# Mutating a nanobody against ribosomal protein L19

The target is the 50S ribosomal protein L19 of an unclassified Elusimicrobiota bacterium, possibly just one domain of it. The binder is a nanobody of 114 residues. None of these designs has been made or assayed; all structures and binding effects are predictions.

Target sequence: MHIDIEKLSLEELLELNRRVVRRIDYLHSLKTRVHLDRFEPGDSVSFQSDGHAVRGLVVRVNSKTLSIRTKDAHWNIHPRFVTKLPETGGKAPPVLEELGTKSNKPKQDK

Starting design: QVQLVESGGGLVQAEGSLRLSCLVSGDTLSRYSAGWYRQAPGKQREFVARIIPSDETFYADSVRGRFTISKDNSKKTLYLQMGSLQPEDTAVYYCRLARTTQYWGQGTQVTVSS

Residues are numbered sequentially along each chain, not by an antibody scheme. The starting nanobody sits against target residues E40 to D43. Its R50, in CDR2, forms salt bridges with target E40, D43 and E87, while framework Y37 and CDR3 R96 also engage E40. Binder F47, I52 and F58 cover a patch formed by target P41, G42, L57 and V59. Binder E56 and D61 pair with target R69 and R60, respectively. This design is the first running best.

1. The first mutant is R50F. Besides making its salt bridges, binder R50 lies against target E40 and G42 and hydrogen-bonds to the backbone of P41. Computed binding goes down sharply. No reliable bound arrangement emerges, probably because a phenyl ring offers neither positive charge nor hydrogen-bond donors to this acidic site.

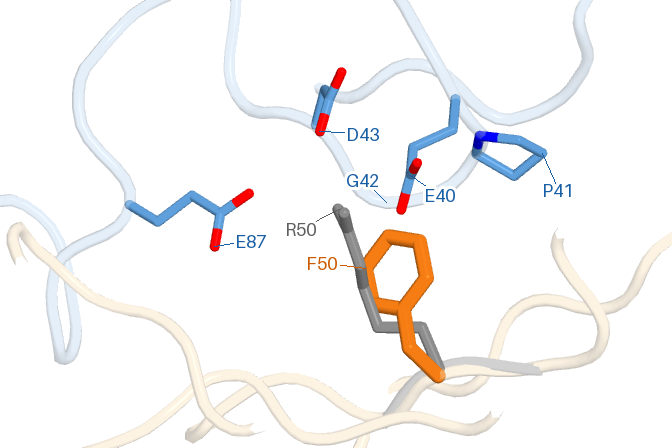
R50F overlaid on the earlier pose near target E40, P41, G42, D43 and E87, with the old side chain gray, the new one orange and target residues blue. Each close-up shows one of several predicted models, with close polar atoms joined by dashes; only those that persist from model to model count as bonds in the text.

2. This mutant combines R31G in CDR1 with I52W and F58S in CDR2. R31 grazes target G89, I52 rests on L57, and F58 covers P41, G42 and V59. Predicted binding is much weaker, and the nanobody cannot be placed with confidence. Serine may leave the patch uncovered, or tryptophan may crowd L57, but the effects cannot be separated.

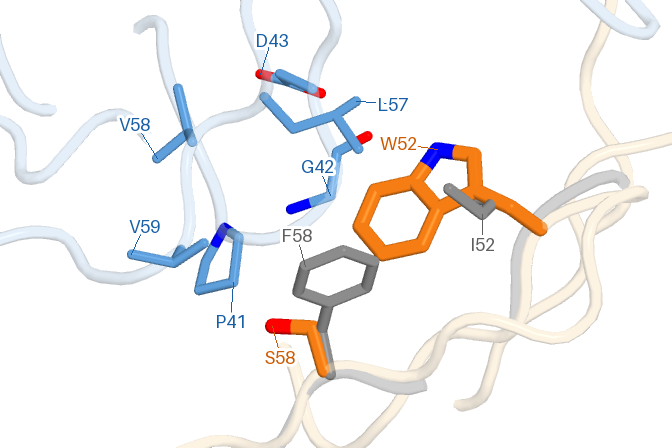
I52W and F58S overlaid on the earlier pose near target P41, G42, L57 and V59.

3. F58Y adds a hydroxyl to the binder ring that covers target P41, G42 and V59. The mutation is computed to be strongly unfavorable. There is no dependable structure to inspect, but such sensitivity suggests a snug site with no room or hydrogen-bond partner for the added group.

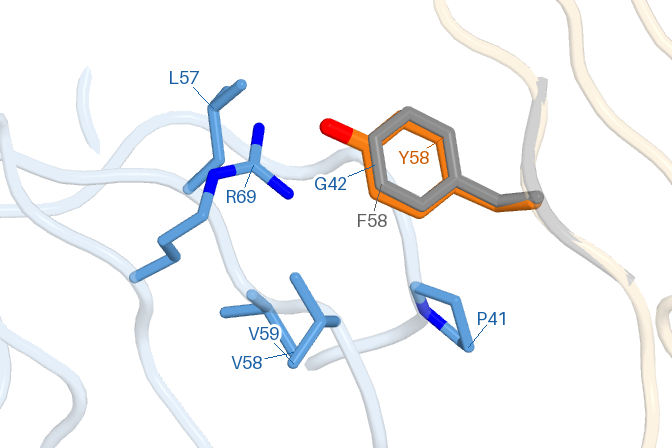
F58Y overlaid on the earlier pose near target P41, G42, V59 and R69.

4. I52S and F58T in CDR2 accompany R96F in CDR3. I52 touches target L57, F58 lies over P41, G42 and V59, and R96 forms a salt bridge with E40. Computed binding goes down steeply, leaving the complex ill defined. Shrinking two hydrophobic side chains while removing a charge partner plausibly strips away too much of the interface.

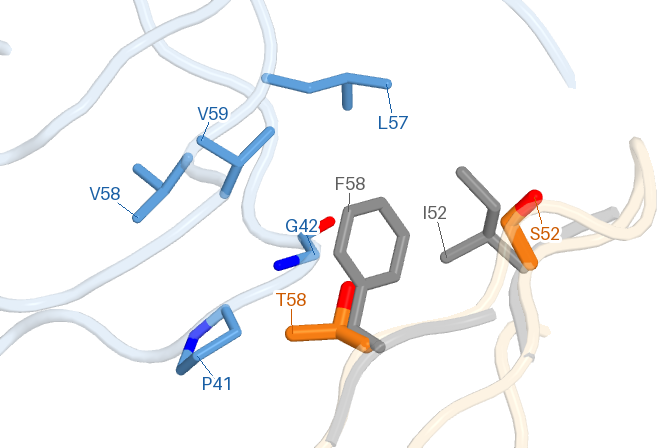
F58T and I52S overlaid on the earlier pose near target P41, G42, L57 and V59.

5. The next mutant carries R50H and P53T in CDR2 and A98R in CDR3. R50 bridges the target's acidic cluster, P53 rests on target G89, and A98 brushes E87. The set is predicted to weaken binding greatly and yields no trustworthy pose. Histidine, shorter than arginine and mostly neutral, is a likely cause, and the arginine added at 98 does not rescue the mutant.

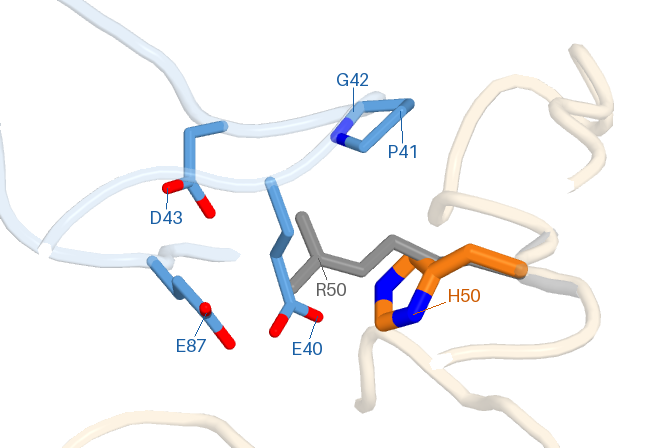
R50H overlaid on the earlier pose near target E40, D43 and E87.

6. S33N enlarges a CDR1 residue that only grazes target E87. Predicted binding is essentially unchanged, so the mutation is not kept. N33 lightly touches target E87 and G89. Elsewhere, binder R50 loses its hydrogen bond to P41, I52 its contact with L57, and R96 its salt bridge with E40, which suggests that these particular interactions are dispensable.

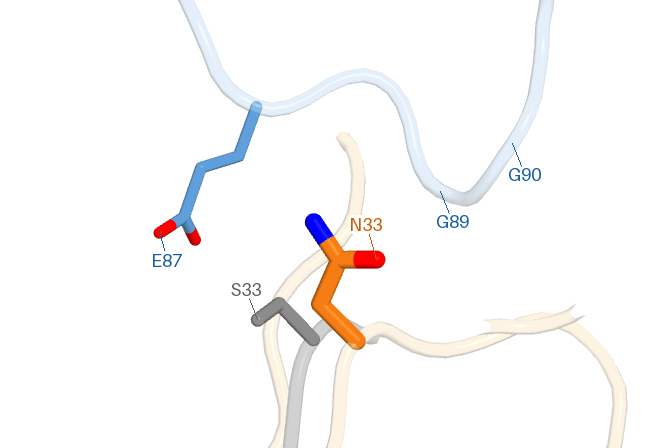
S33N beside target E87, G89 and G90.

7. R31I, R50D and F58Y come together. Binder R31 skims target G89, R50 pairs with E40, D43 and E87, and F58 covers the patch around P41. The combination is computed to be highly unfavorable, with no credible placement on the target. Aspartate at 50 would be expected to repel the acidic cluster, although F58Y alone already produces a large predicted loss.

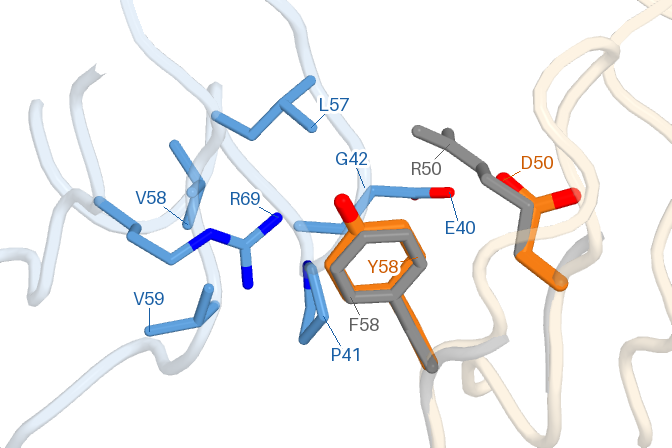
R50D and F58Y overlaid on the earlier pose near target E40, P41, G42 and V59.

8. R99Y replaces a CDR3 arginine in marginal contact with target E87. Computed binding stays about level, and the starting design remains the running best. Y99 lies against target T88 and G89, while binder R96 loses its salt bridge with E40. The changes may offset each other, or neither may matter much.

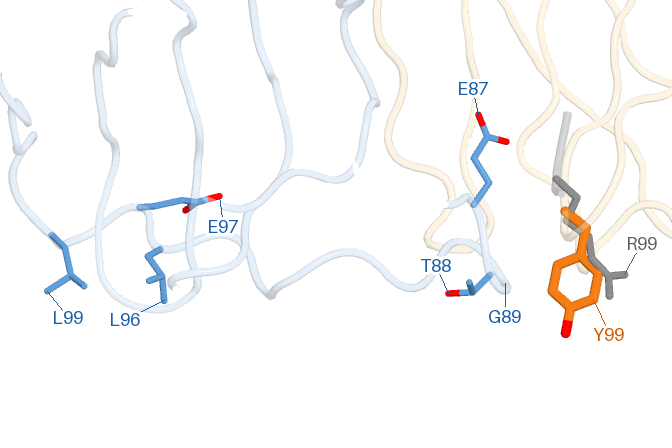
R99Y beside target E87, T88 and G89.

9. This mutant carries S33Y, I52Y and F58L. Binder S33 brushes target E87, I52 meets L57, and F58 rests on P41, G42 and V59. Predicted binding is far weaker, and the bound geometry is uncertain. Leucine keeps the hydrophobic character at 58 but may fit less well than a flat ring; either new tyrosine could also be too bulky.

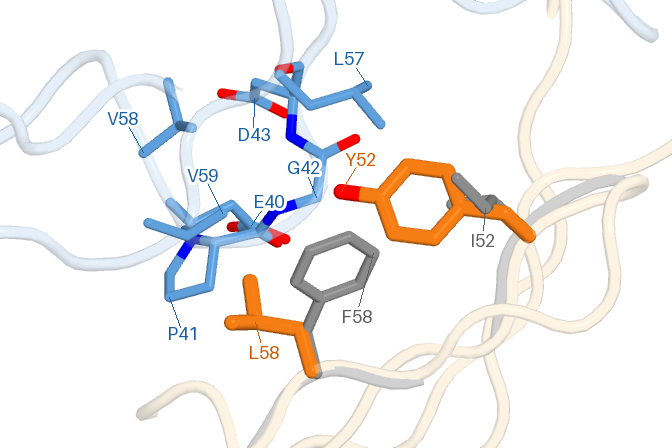
F58L and I52Y overlaid on the earlier pose near target P41, G42, L57 and V59.

10. R99G removes the CDR3 side chain that grazes target E87. Computed binding goes up sharply, and this mutant becomes the running best. G99 itself only skims target E87, T88 and G89, but the nanobody shifts. Binder R31 now lies against target G90, their backbones joined by a hydrogen bond, and A98 settles on E87, while I52 leaves L57. Since tyrosine brings no gain here, glycine's small size or backbone freedom probably lets the binder loops fit the target's E87 to G90 loop more closely.

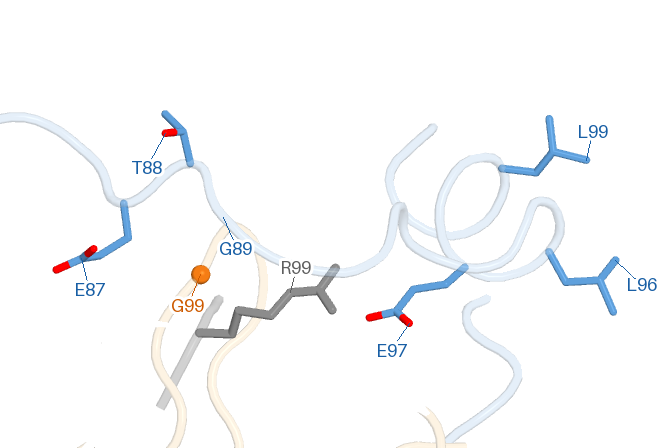
R99G beside target E87, T88 and G89.

11. With G99 carried forward, the next mutation is R50Q. Binder R50 still pairs with target E40, D43 and E87, touches G42 and hydrogen-bonds to the P41 backbone. The mutation is predicted to weaken binding severely, and no reliable complex results. Glutamine is fairly long and can donate hydrogen bonds, so the site appears to need arginine's charge or its full reach.

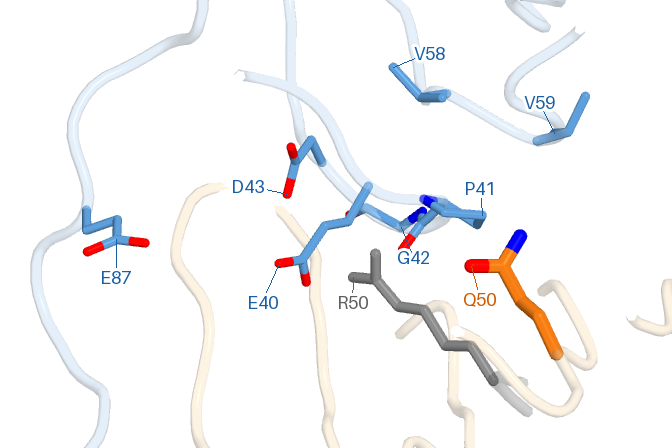
R50Q beside target E40, P41, G42, D43 and E87.

12. T28D in CDR1 joins G99R and T100Y in CDR3. T28 has no persistent target contact, and G99 skims target E87 to G89. T100 rests on target T88 and shares a backbone hydrogen bond with G89. Computed binding goes down by a wide margin. In a shifted pose, R99 meets T88, but Y100 only brushes P86, T88 and K91. Binder R50 gains a hydrogen bond to the G42 backbone, while R31 loses its hold on G90. Restoring arginine probably undoes the fit gained in mutant 10, though T100Y may contribute.

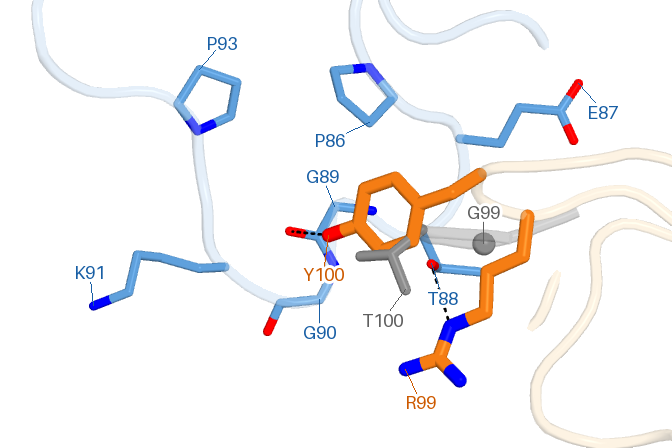
T100Y and G99R beside target residues P86 to K91.

13. The mutations here are R50T, F58N and G99F. Binder R50 engages the acidic cluster, F58 covers target P41, G42 and V59, and G99 lightly touches E87 to G89. Predicted binding is much weaker, with no convincing pose. Lost charge, lost aromatic packing and renewed bulk at 99 could each play a part.

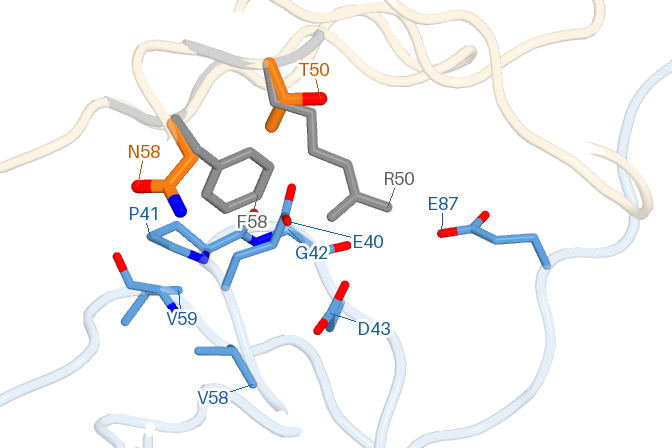
R50T and F58N overlaid on the earlier pose near target E40, P41, D43, V59 and E87.

14. S33K in CDR1 is combined with A98T and Q102E in CDR3. S33 grazes target E87, A98 lies against it, and Q102 has no lasting target contact. The set is computed to be favorable, and all three mutations enter the running best. The pose adjusts, with K33 lying along E87, forming a salt bridge with it, and hydrogen-bonding to target S44 and the G42 backbone. T98 keeps the E87 contact, and E102 finds no steady partner. Binder R50 gives up its bridge to E87 and gains packing against E40, which F47 loses. Lysine's reach and charge offer the likeliest explanation, but no mutant isolates S33K.

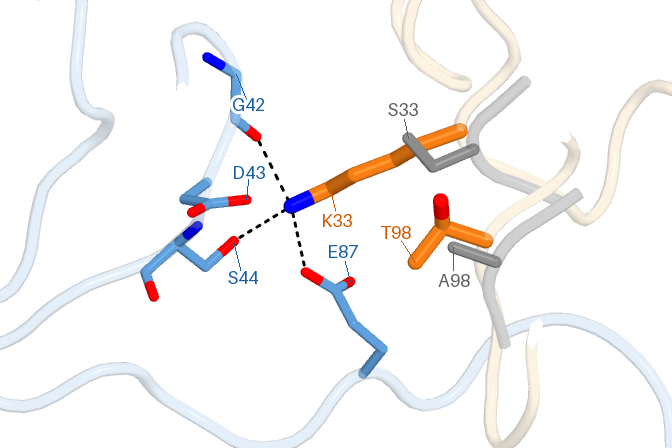
S33K and A98T beside target G42, D43, S44 and E87.

15. This mutant has Y32P and K33F in CDR1 and F58V in CDR2. Y32 rests on target G90, K33 links G42, S44 and E87, and F58 covers the P41 patch. Computed binding goes down heavily, and the nanobody has no well-defined position. Proline may distort CDR1, phenylalanine cannot reproduce lysine's polar bonds, and valine is probably too small at 58.

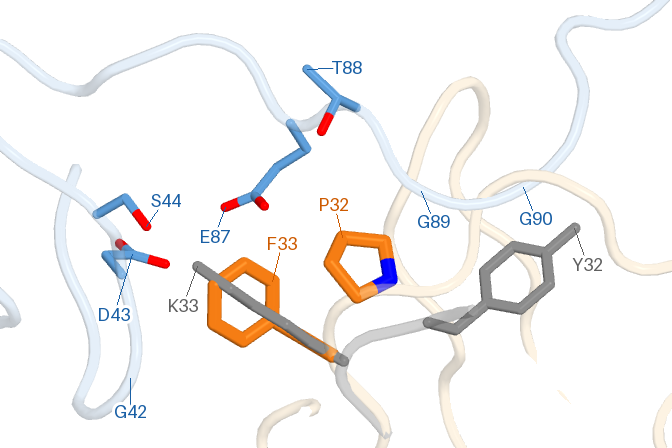
K33F and Y32P overlaid on the earlier pose near target G42, S44, E87 and G90.

16. T101R changes a CDR3 residue with no persistent target contact. Predicted binding is about the same, and the running best stands. Although the pose shifts, R101 also makes no stable contact, so this position probably lies outside the working interface.

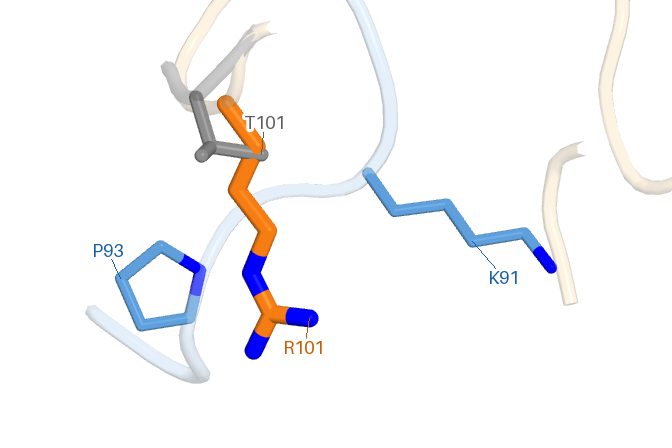
T101R with target K91 and P93.

The best design overall is mutant 14, which carries S33K, A98T, R99G and Q102E. Its predicted binding is much stronger than that of the starting design, and its interface is modelled with moderate confidence.

Final design: QVQLVESGGGLVQAEGSLRLSCLVSGDTLSRYKAGWYRQAPGKQREFVARIIPSDETFYADSVRGRFTISKDNSKKTLYLQMGSLQPEDTAVYYCRLTGTTEYWGQGTQVTVSS

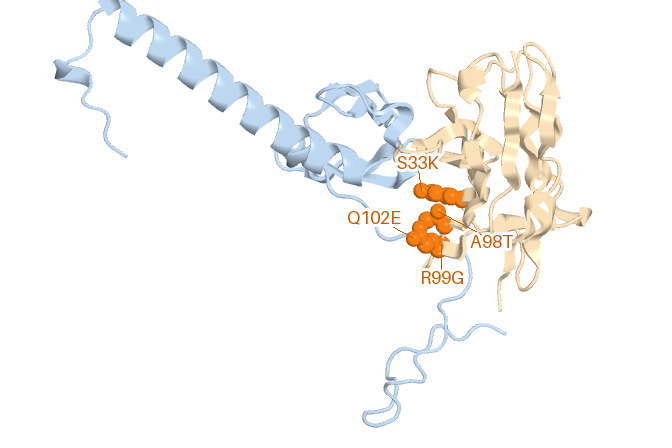
The whole final complex, with the target pale blue, the binder pale orange and the side chains that differ from the start as orange spheres.

The predictions favor long, positively charged side chains facing target E40, D43 and E87. Binder position 50 calls for arginine: phenylalanine and glutamine each cause a large predicted loss alone, and every combination that replaces it fares similarly. Lysine at 33 appears to complement it by pairing with E87 and reaching G42 and S44, although its computed gain is shared with A98T and Q102E. Binder Y37 and R96 add contacts with E40.

Over target P41, G42 and V59, the predictions favor phenylalanine at binder position 58, where even tyrosine is computed to be strongly unfavorable. Binder F47 and I52 extend this nonpolar contact in the final model, and E56 and D61 pair with target arginines, but their individual contributions are untested.

Along the target's E87 to K91 loop, the predictions favor a close backbone fit, with glycine at binder position 99, T100 against T88 and G89, and R31 and Y32 against G90. The changes to avoid are removing the charge at 50, altering the ring at 58 and putting bulky side chains at 99 and possibly 100.